Engineer: A lone tryptophan sits on a strand at this site on a PepSY domain-containing protein from Microbulbifer, and the binder is a nanobody, numbered sequentially along its chain.

Target: MKPINKLILATIAATAIHPAIADEKPPPGAMALSTVLTKLEQQGFTPIVEVDLDKGRWKVEAYKGDQKHELEVDPNSAEILSDKPDS

Starting nanobody: QVQLQESGGGLVQAGGSLRLSCAASGGTSTILQMAWFRQAPGKAREFAAGILLVLGLTDYEDSVKGRFTISRDNAKNTMYLQMNSLKPEDTAVYYCAASKSFRLPISDIQDKIDYWGKGTQVTVSS

Structure prediction before any mutation:
Amino acid sequence: MKPINKLILATIAATAIHPAIADEKPPPGAMALSTVLTKLEQQGFTPIVEVDLDKGRWKVEAYKGDQKHELEVDPNSAEILSDKPDS
Amino acid sequence: QVQLQESGGGLVQAGGSLRLSCAASGGTSTILQMAWFRQAPGKAREFAAGILLVLGLTDYEDSVKGRFTISRDNAKNTMYLQMNSLKPEDTAVYYCAASKSFRLPISDIQDKIDYWGKGTQVTVSS
């Protein structure tokens, strides 16, 4: 694993710059991913370091304090369906 | 599978500009992040610019910041890299890359790239 050379405080609020070229739409019936990530940040999950869409759920790696967590999040409600510490 | 085709490379004098294009085809609806990587002669392939497709966020390697602009035309599934004020050290093969994941910081995506283009040569003469 490469060392991270920059400390990046990555919150959707801090990194949510909306350039004119952002044309991607959220999946049908789902909350916008930016809204989902903002709700996670408001619950103390920051920085967010990875997101995948897997079988209709967001898989999110994010820190809470000094501990990295692996989350499964409902794209419709932003409900955390699973929260596991990641060593 | 997703296929990526780069174009727009070539020979240009220092101070000049080029625009690279990357046309994506196949199952592109699963792509969350795209990027340009470059490989100078004798060097490892390195991140140059990236874009999160859902959020529209961009980031750049420090040496190109302010000179390169990444963008996307979502109607054409095409990503662009506008390269201005080119320098001889920008000489490299430029690769389009795509991932079914996204990662923050945007520059930290290389080990999650699922699809690579074949590359396009950019040569900047002094």

Analyst: That is the target's Trp58. Every structure and outcome here is computed by prediction, with no binding measured. The starting design, our first baseline, has no reliable pose.

Engineer: What does Q110R do in the binder's CDR3?

Analyst: Without a pose, Gln110 has no contacts to describe. The score is essentially unchanged. Arg110 finds no lasting partner, so its charge probably goes unused.

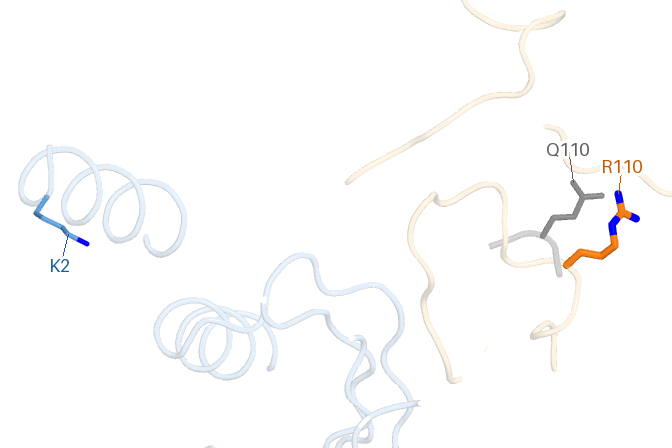
Q110R near target Lys2, with the old side chain gray, the new one orange and target residues blue. Each close-up shows one of several predicted models, with close polar atoms joined by dashes; the description keeps to bonds found in a majority of the models.

Engineer: And F102N, in the same loop?

Analyst: Phe102 likewise has no defined partner. The mutant is inferior by the score and remains unsettled. Perhaps the position prefers a nonpolar side chain to a small amide.

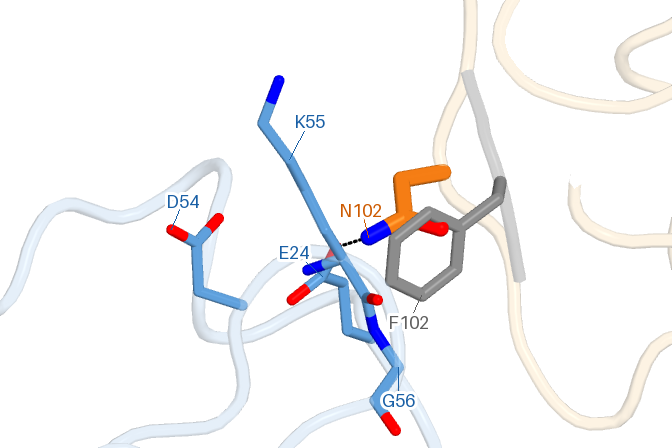
F102N overlaid near target Glu24, Asp54, Lys55 and Gly56.

Engineer: What about L53V+F102Y, across CDR2 and CDR3?

Analyst: Neither Leu53 nor Phe102 of the binder has established contacts. This is a predicted loss. No pose emerges, and the shorter side chain cannot be judged apart from the added hydroxyl.

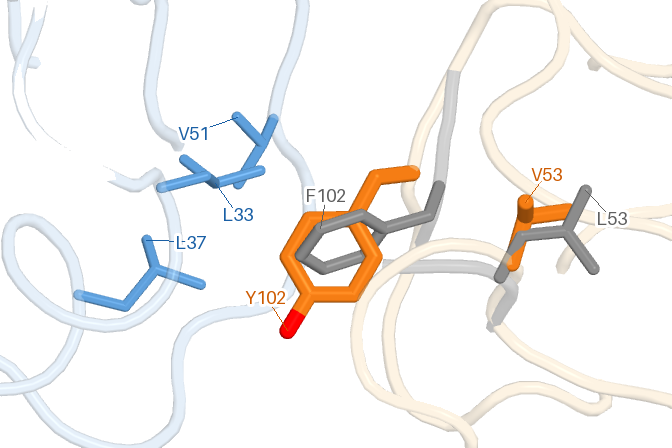
L53V+F102Y overlaid near target Leu33, Leu37 and Val51.

Engineer: How does L32S+L53R fare?

Analyst: These binder leucines, in CDR1 and CDR2, have no known partners. The mutant is expected to be a weaker binder. Losing nonpolar surface may matter, but there is no dependable pose to show it.

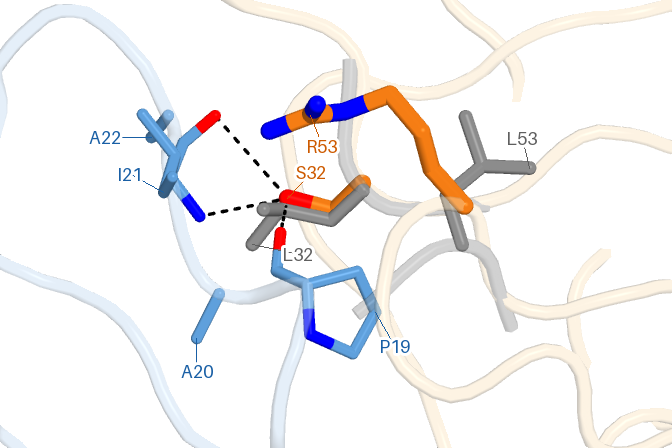
L32S+L53R overlaid near target Pro19, Ala20, Ile21 and Ala22.

Engineer: What happens with L104W in CDR3?

Analyst: Leu104 has no assigned contacts. With tryptophan, the modelled interface deteriorates. The binder stays unplaced, leaving the cause unclear.

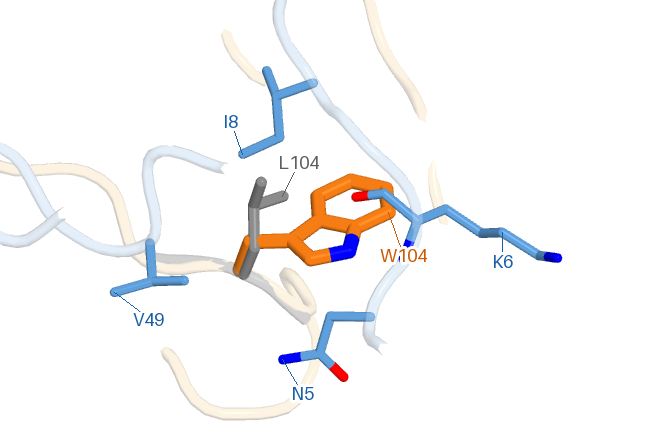
L104W overlaid near target Asn5, Lys6, Ile8 and Val49.

Engineer: And L55A in CDR2?

Analyst: Leu55's partners are also undefined. The prediction hardly moves, and trimming the side chain yields no settled pose.

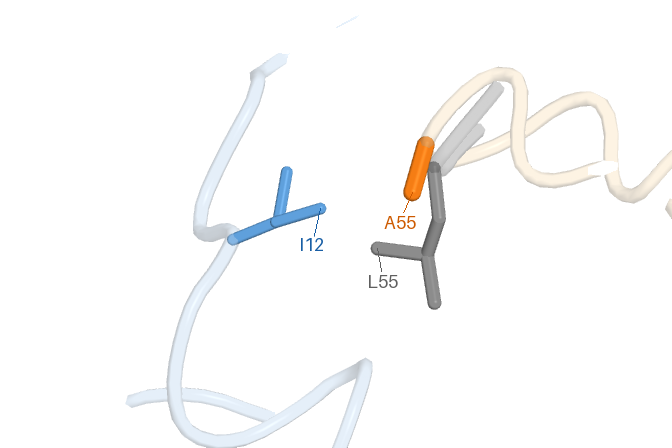
L55A overlaid near target Ile12.

Engineer: What does L104F do?

Analyst: It replaces the same unplaced Leu104. The modelled interface improves, making this the baseline. Phe104 forms a backbone-to-backbone hydrogen bond with target Val49, on a strand. The ring may help seat the loop, though that bond needs no particular side chain.

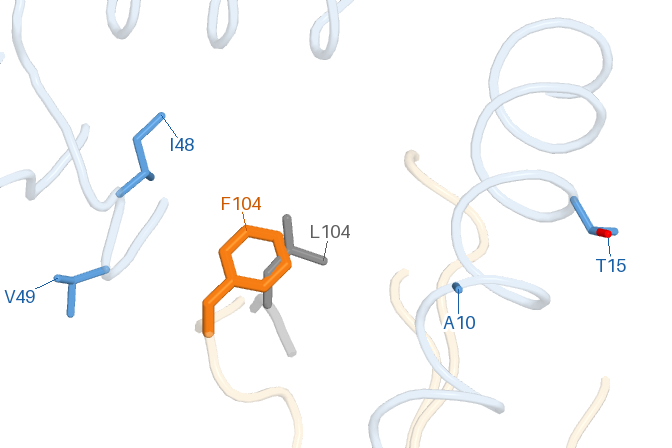
L104F with target Ala10, Thr15, Ile48 and Val49.

Engineer: What about K100T in CDR3?

Analyst: Lys100 only grazes the target's Val51, Asp52 and Leu53. The predicted loss is large, and the pose dissolves. Such light contacts hardly explain it, though lysine may suit the acidic surroundings or support the loop.

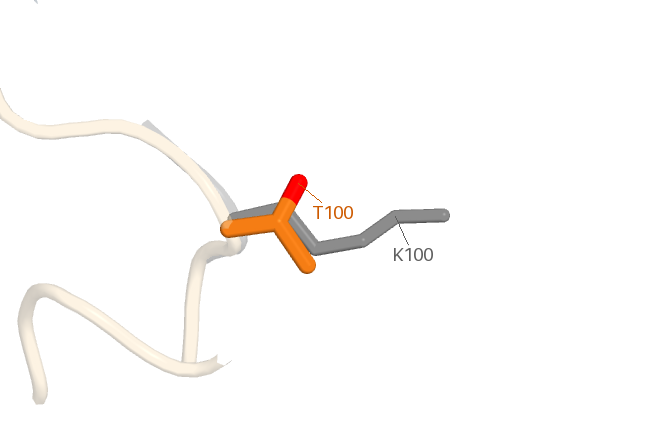
Overlay of K100T, with no target residue close enough to draw.

Engineer: And G56T in CDR2?

Analyst: Gly56 has no consistent contact. The mutant scores about level, so the baseline stays. The pose moves, but Thr56 finds no steady partner either.

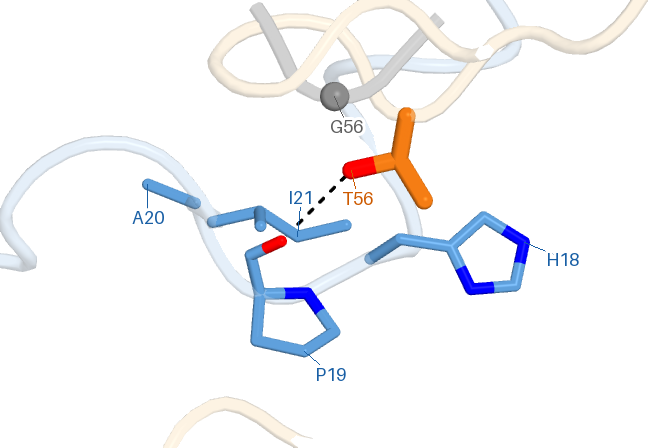
G56T with target His18, Pro19, Ala20 and Ile21.

Engineer: How does S101R do in CDR3?

Analyst: Ser101 brushes the target's Glu50, Val51 and Asp52. The mutant is inferior by the score. Arg101 packs against Glu50 and Asp52 and forms salt bridges with them, but the pose shifts and the binder's Lys112 loses its bridge to Glu50. The arginine may be competing for an acid that is already paired.

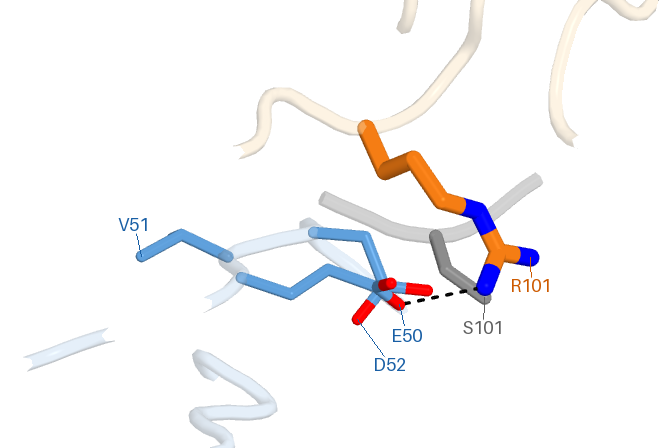
S101R with target Glu50, Val51 and Asp52.

Engineer: What about L32D+L57I?

Analyst: The binder's Leu32 rests against target Asp52 and Trp58, while its Leu57, in CDR2, has no stable contact. The modelled interface deteriorates sharply, and no reliable pose remains. Aspartate would bring a negative charge beside an acid and an aromatic ring, a plausible cause, although the edits are not separated.

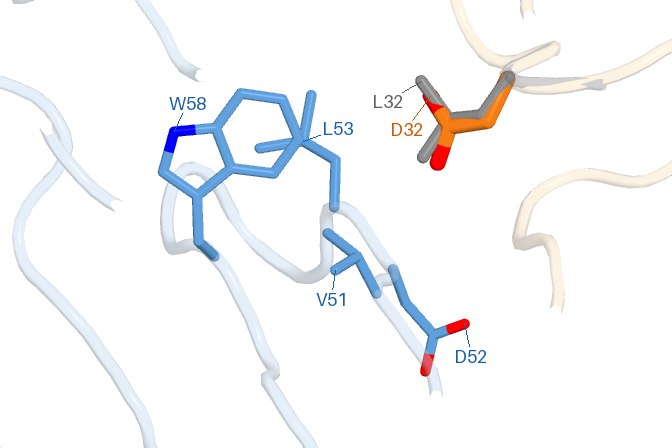
L32D from L32D+L57I, overlaid near target Val51, Asp52, Leu53 and Trp58.

Engineer: And L55M?

Analyst: Leu55 now lies against Ser34 on the target's helix. This mutant is expected to be a much weaker binder, and it loses the pose. The contacts don't explain why so mild an edit costs so much.

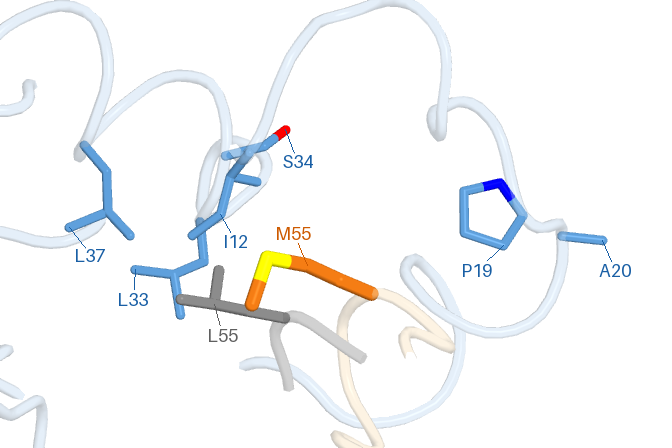
L55M with target Ile12, Pro19, Ala20, Leu33, Ser34 and Leu37.

Engineer: What does F102I do?

Analyst: Phe102 packs against target Leu33 and Val51, and its backbone hydrogen-bonds to that of Val51. The edit is a predicted gain and joins the baseline. Ile102 keeps the bond and packing with Val51 but leaves Leu33, and in the shifted pose the binder's Phe104 packs against target Val49. Isoleucine favors strand geometry, which may help CDR3 lie along the target's strand.

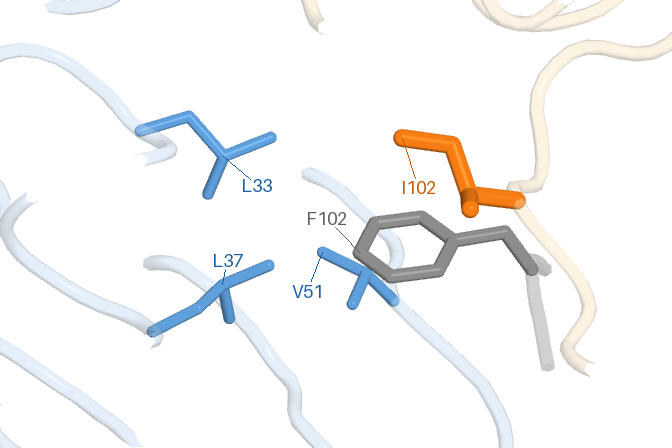
F102I with target Leu33, Leu37 and Val51.

Engineer: And T30S in CDR1?

Analyst: Thr30 has no persistent partner. The score is much the same, and the baseline stands. Ser30 gains no steady contact, while the pose shifts and the binder's Val54 slips off target Leu33, apparently at little cost.

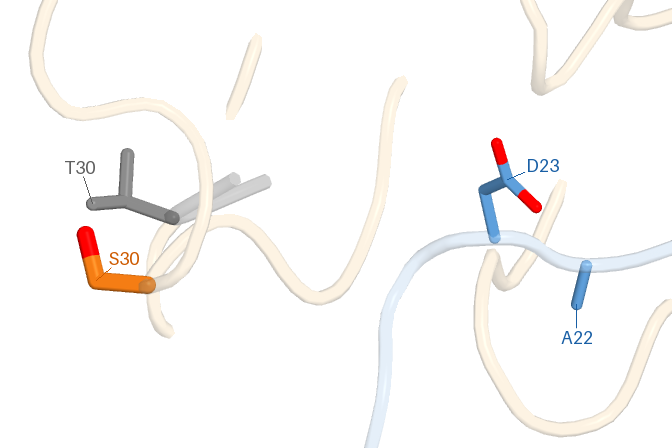
T30S with target Ala22 and Asp23.

Engineer: What happens with R103L in CDR3?

Analyst: Arg103 lies against target Glu50 and forms a salt bridge with it. The mutant is far inferior by the score, with no dependable pose. Leucine cannot pair with a carboxylate, so that bridge probably helps anchor the loop.

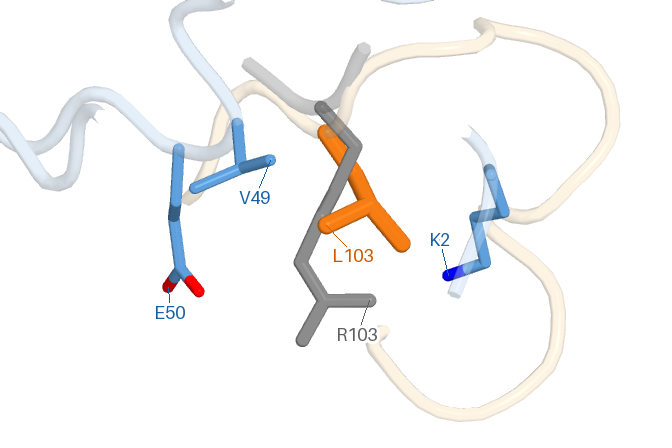
R103L with target Lys2, Val49 and Glu50.

Engineer: How about I31V+F104Y?

Analyst: Ile31, in CDR1, has no regular contact. Phe104 packs against target Ile48 and Val49 and keeps its backbone bond to Val49. The pair brings a large predicted loss, and the binder comes adrift. A hydroxyl may suit those nonpolar neighbors poorly, or Ile31 may support its own loop.

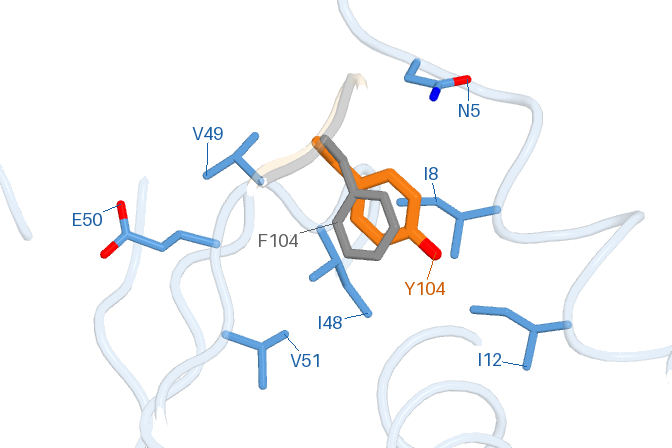
F104Y from I31V+F104Y, overlaid near target residues including Ile48, Val49, Glu50 and Val51.

Engineer: And L55R+S107R?

Analyst: Leu55 sits against target Leu33 and Ser34, while Ser107, in CDR3, has no lasting contact. The mutant is expected to be a stronger binder, and both edits enter the baseline. Arg55 forms a salt bridge with the helix's Glu41, whereas Arg107 has no steady partner.

As the pose shifts, the binder's Leu32 gains packing against target Leu33 and Trp58, and its Lys112 bridges to target Asp52, though Arg103 loses its packing against Glu50. The bridge to Glu41 is a plausible contributor, but neither edit appears alone, so neither can take the credit.

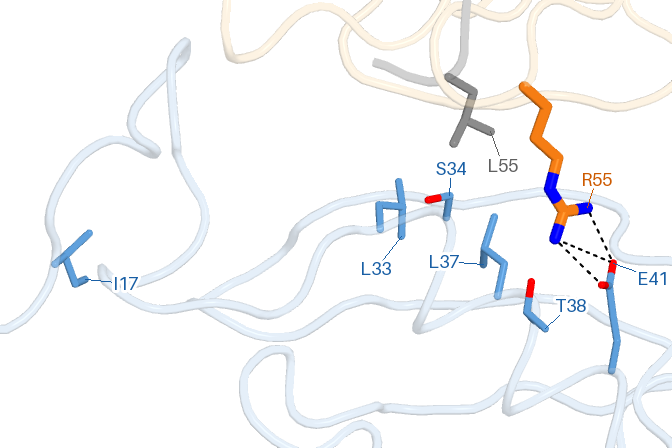
L55R from L55R+S107R, with target Ile17, Leu33, Ser34, Leu37, Thr38 and Glu41.

Engineer: What does F104L do, restoring the starting residue?

Analyst: Phe104 currently packs against target Val49 and bonds to its backbone. The modelled interface improves greatly, and this becomes the baseline. Leu104 keeps the backbone bond without the packing, and the binder's Lys112 now also rests against target Glu50. Phenylalanine is favored in the starting design and leucine here, so the preference seems to depend on the intervening edits. The contacts alone don't account for the size of the gain.

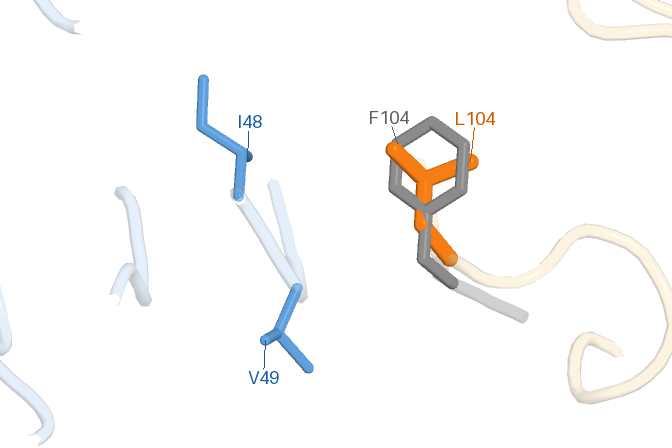
F104L with target Ile48 and Val49.

Engineer: And S29Q+L104I?

Analyst: Ser29, in CDR1, just skims target Lys25, and Leu104 has its backbone bond to target Val49. The result is a predicted loss. Gln29 packs against Lys25 and Ile104 retains the bond, so the contacts offer no clear explanation, and either edit could be responsible.

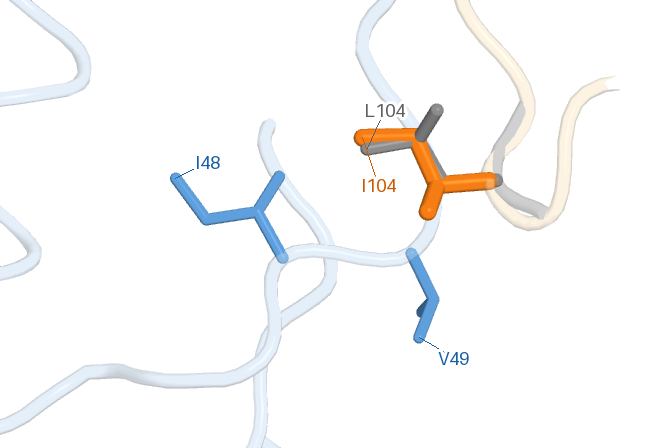
L104I from S29Q+L104I, with target Ile48 and Val49.

Engineer: Which design is best overall?

Analyst: The one carrying L55R+F102I+S107R, with leucine back at 104. It is far superior to the start by the score, and its predicted interface is confident.

Final nanobody: QVQLQESGGGLVQAGGSLRLSCAASGGTSTILQMAWFRQAPGKAREFAAGILLVRGLTDYEDSVKGRFTISRDNAKNTMYLQMNSLKPEDTAVYYCAASKSIRLPIRDIQDKIDYWGKGTQVTVSS

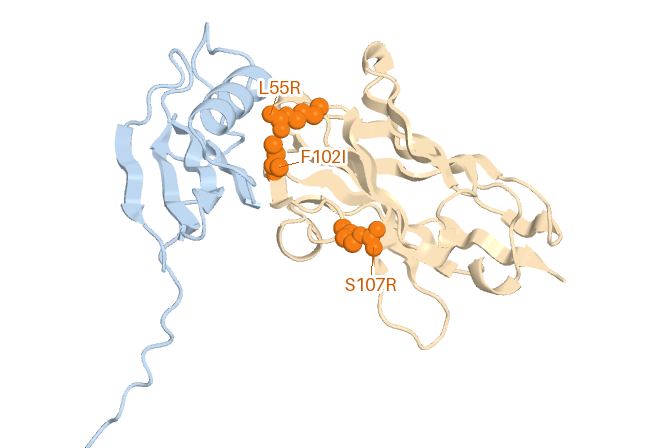
The final complex, with the target pale blue, the binder pale orange and side chains that differ from the start as orange spheres.

Engineer: So what does this target want from a binder?

Analyst: The predictions favor a CDR3 that pairs backbone to backbone with the target's strand, binder Ile102 with Val51 and binder Leu104 with Val49. Aliphatic side chains do best at both positions in the final setting. The strand's acids are met by basic and small polar residues: binder Arg103 bridges to Glu50, Lys112 bridges to Glu50 and Asp52, and Ser101 hydrogen-bonds to Asp52.

Beside the strand, the models favor nonpolar packing, with binder Leu32 against target Leu33 and Trp58, and binder Val54 against Leu33. The binder's long, basic Arg55 reaches the helix, bridging to Glu41 and hydrogen-bonding to Thr38. At the target's loop residue Asp23, binder Thr30 packs and Tyr115 forms a hydrogen bond.

The predictions argue against giving up the binder's Lys100 or Arg103, crowding the acids with arginine at 101, or placing methionine at 55. With less certainty, they disfavor an acid at 32, asparagine at 102, and tryptophan or tyrosine at 104. They also suggest revisiting earlier edits, since the preferred side chain can change as the interface develops.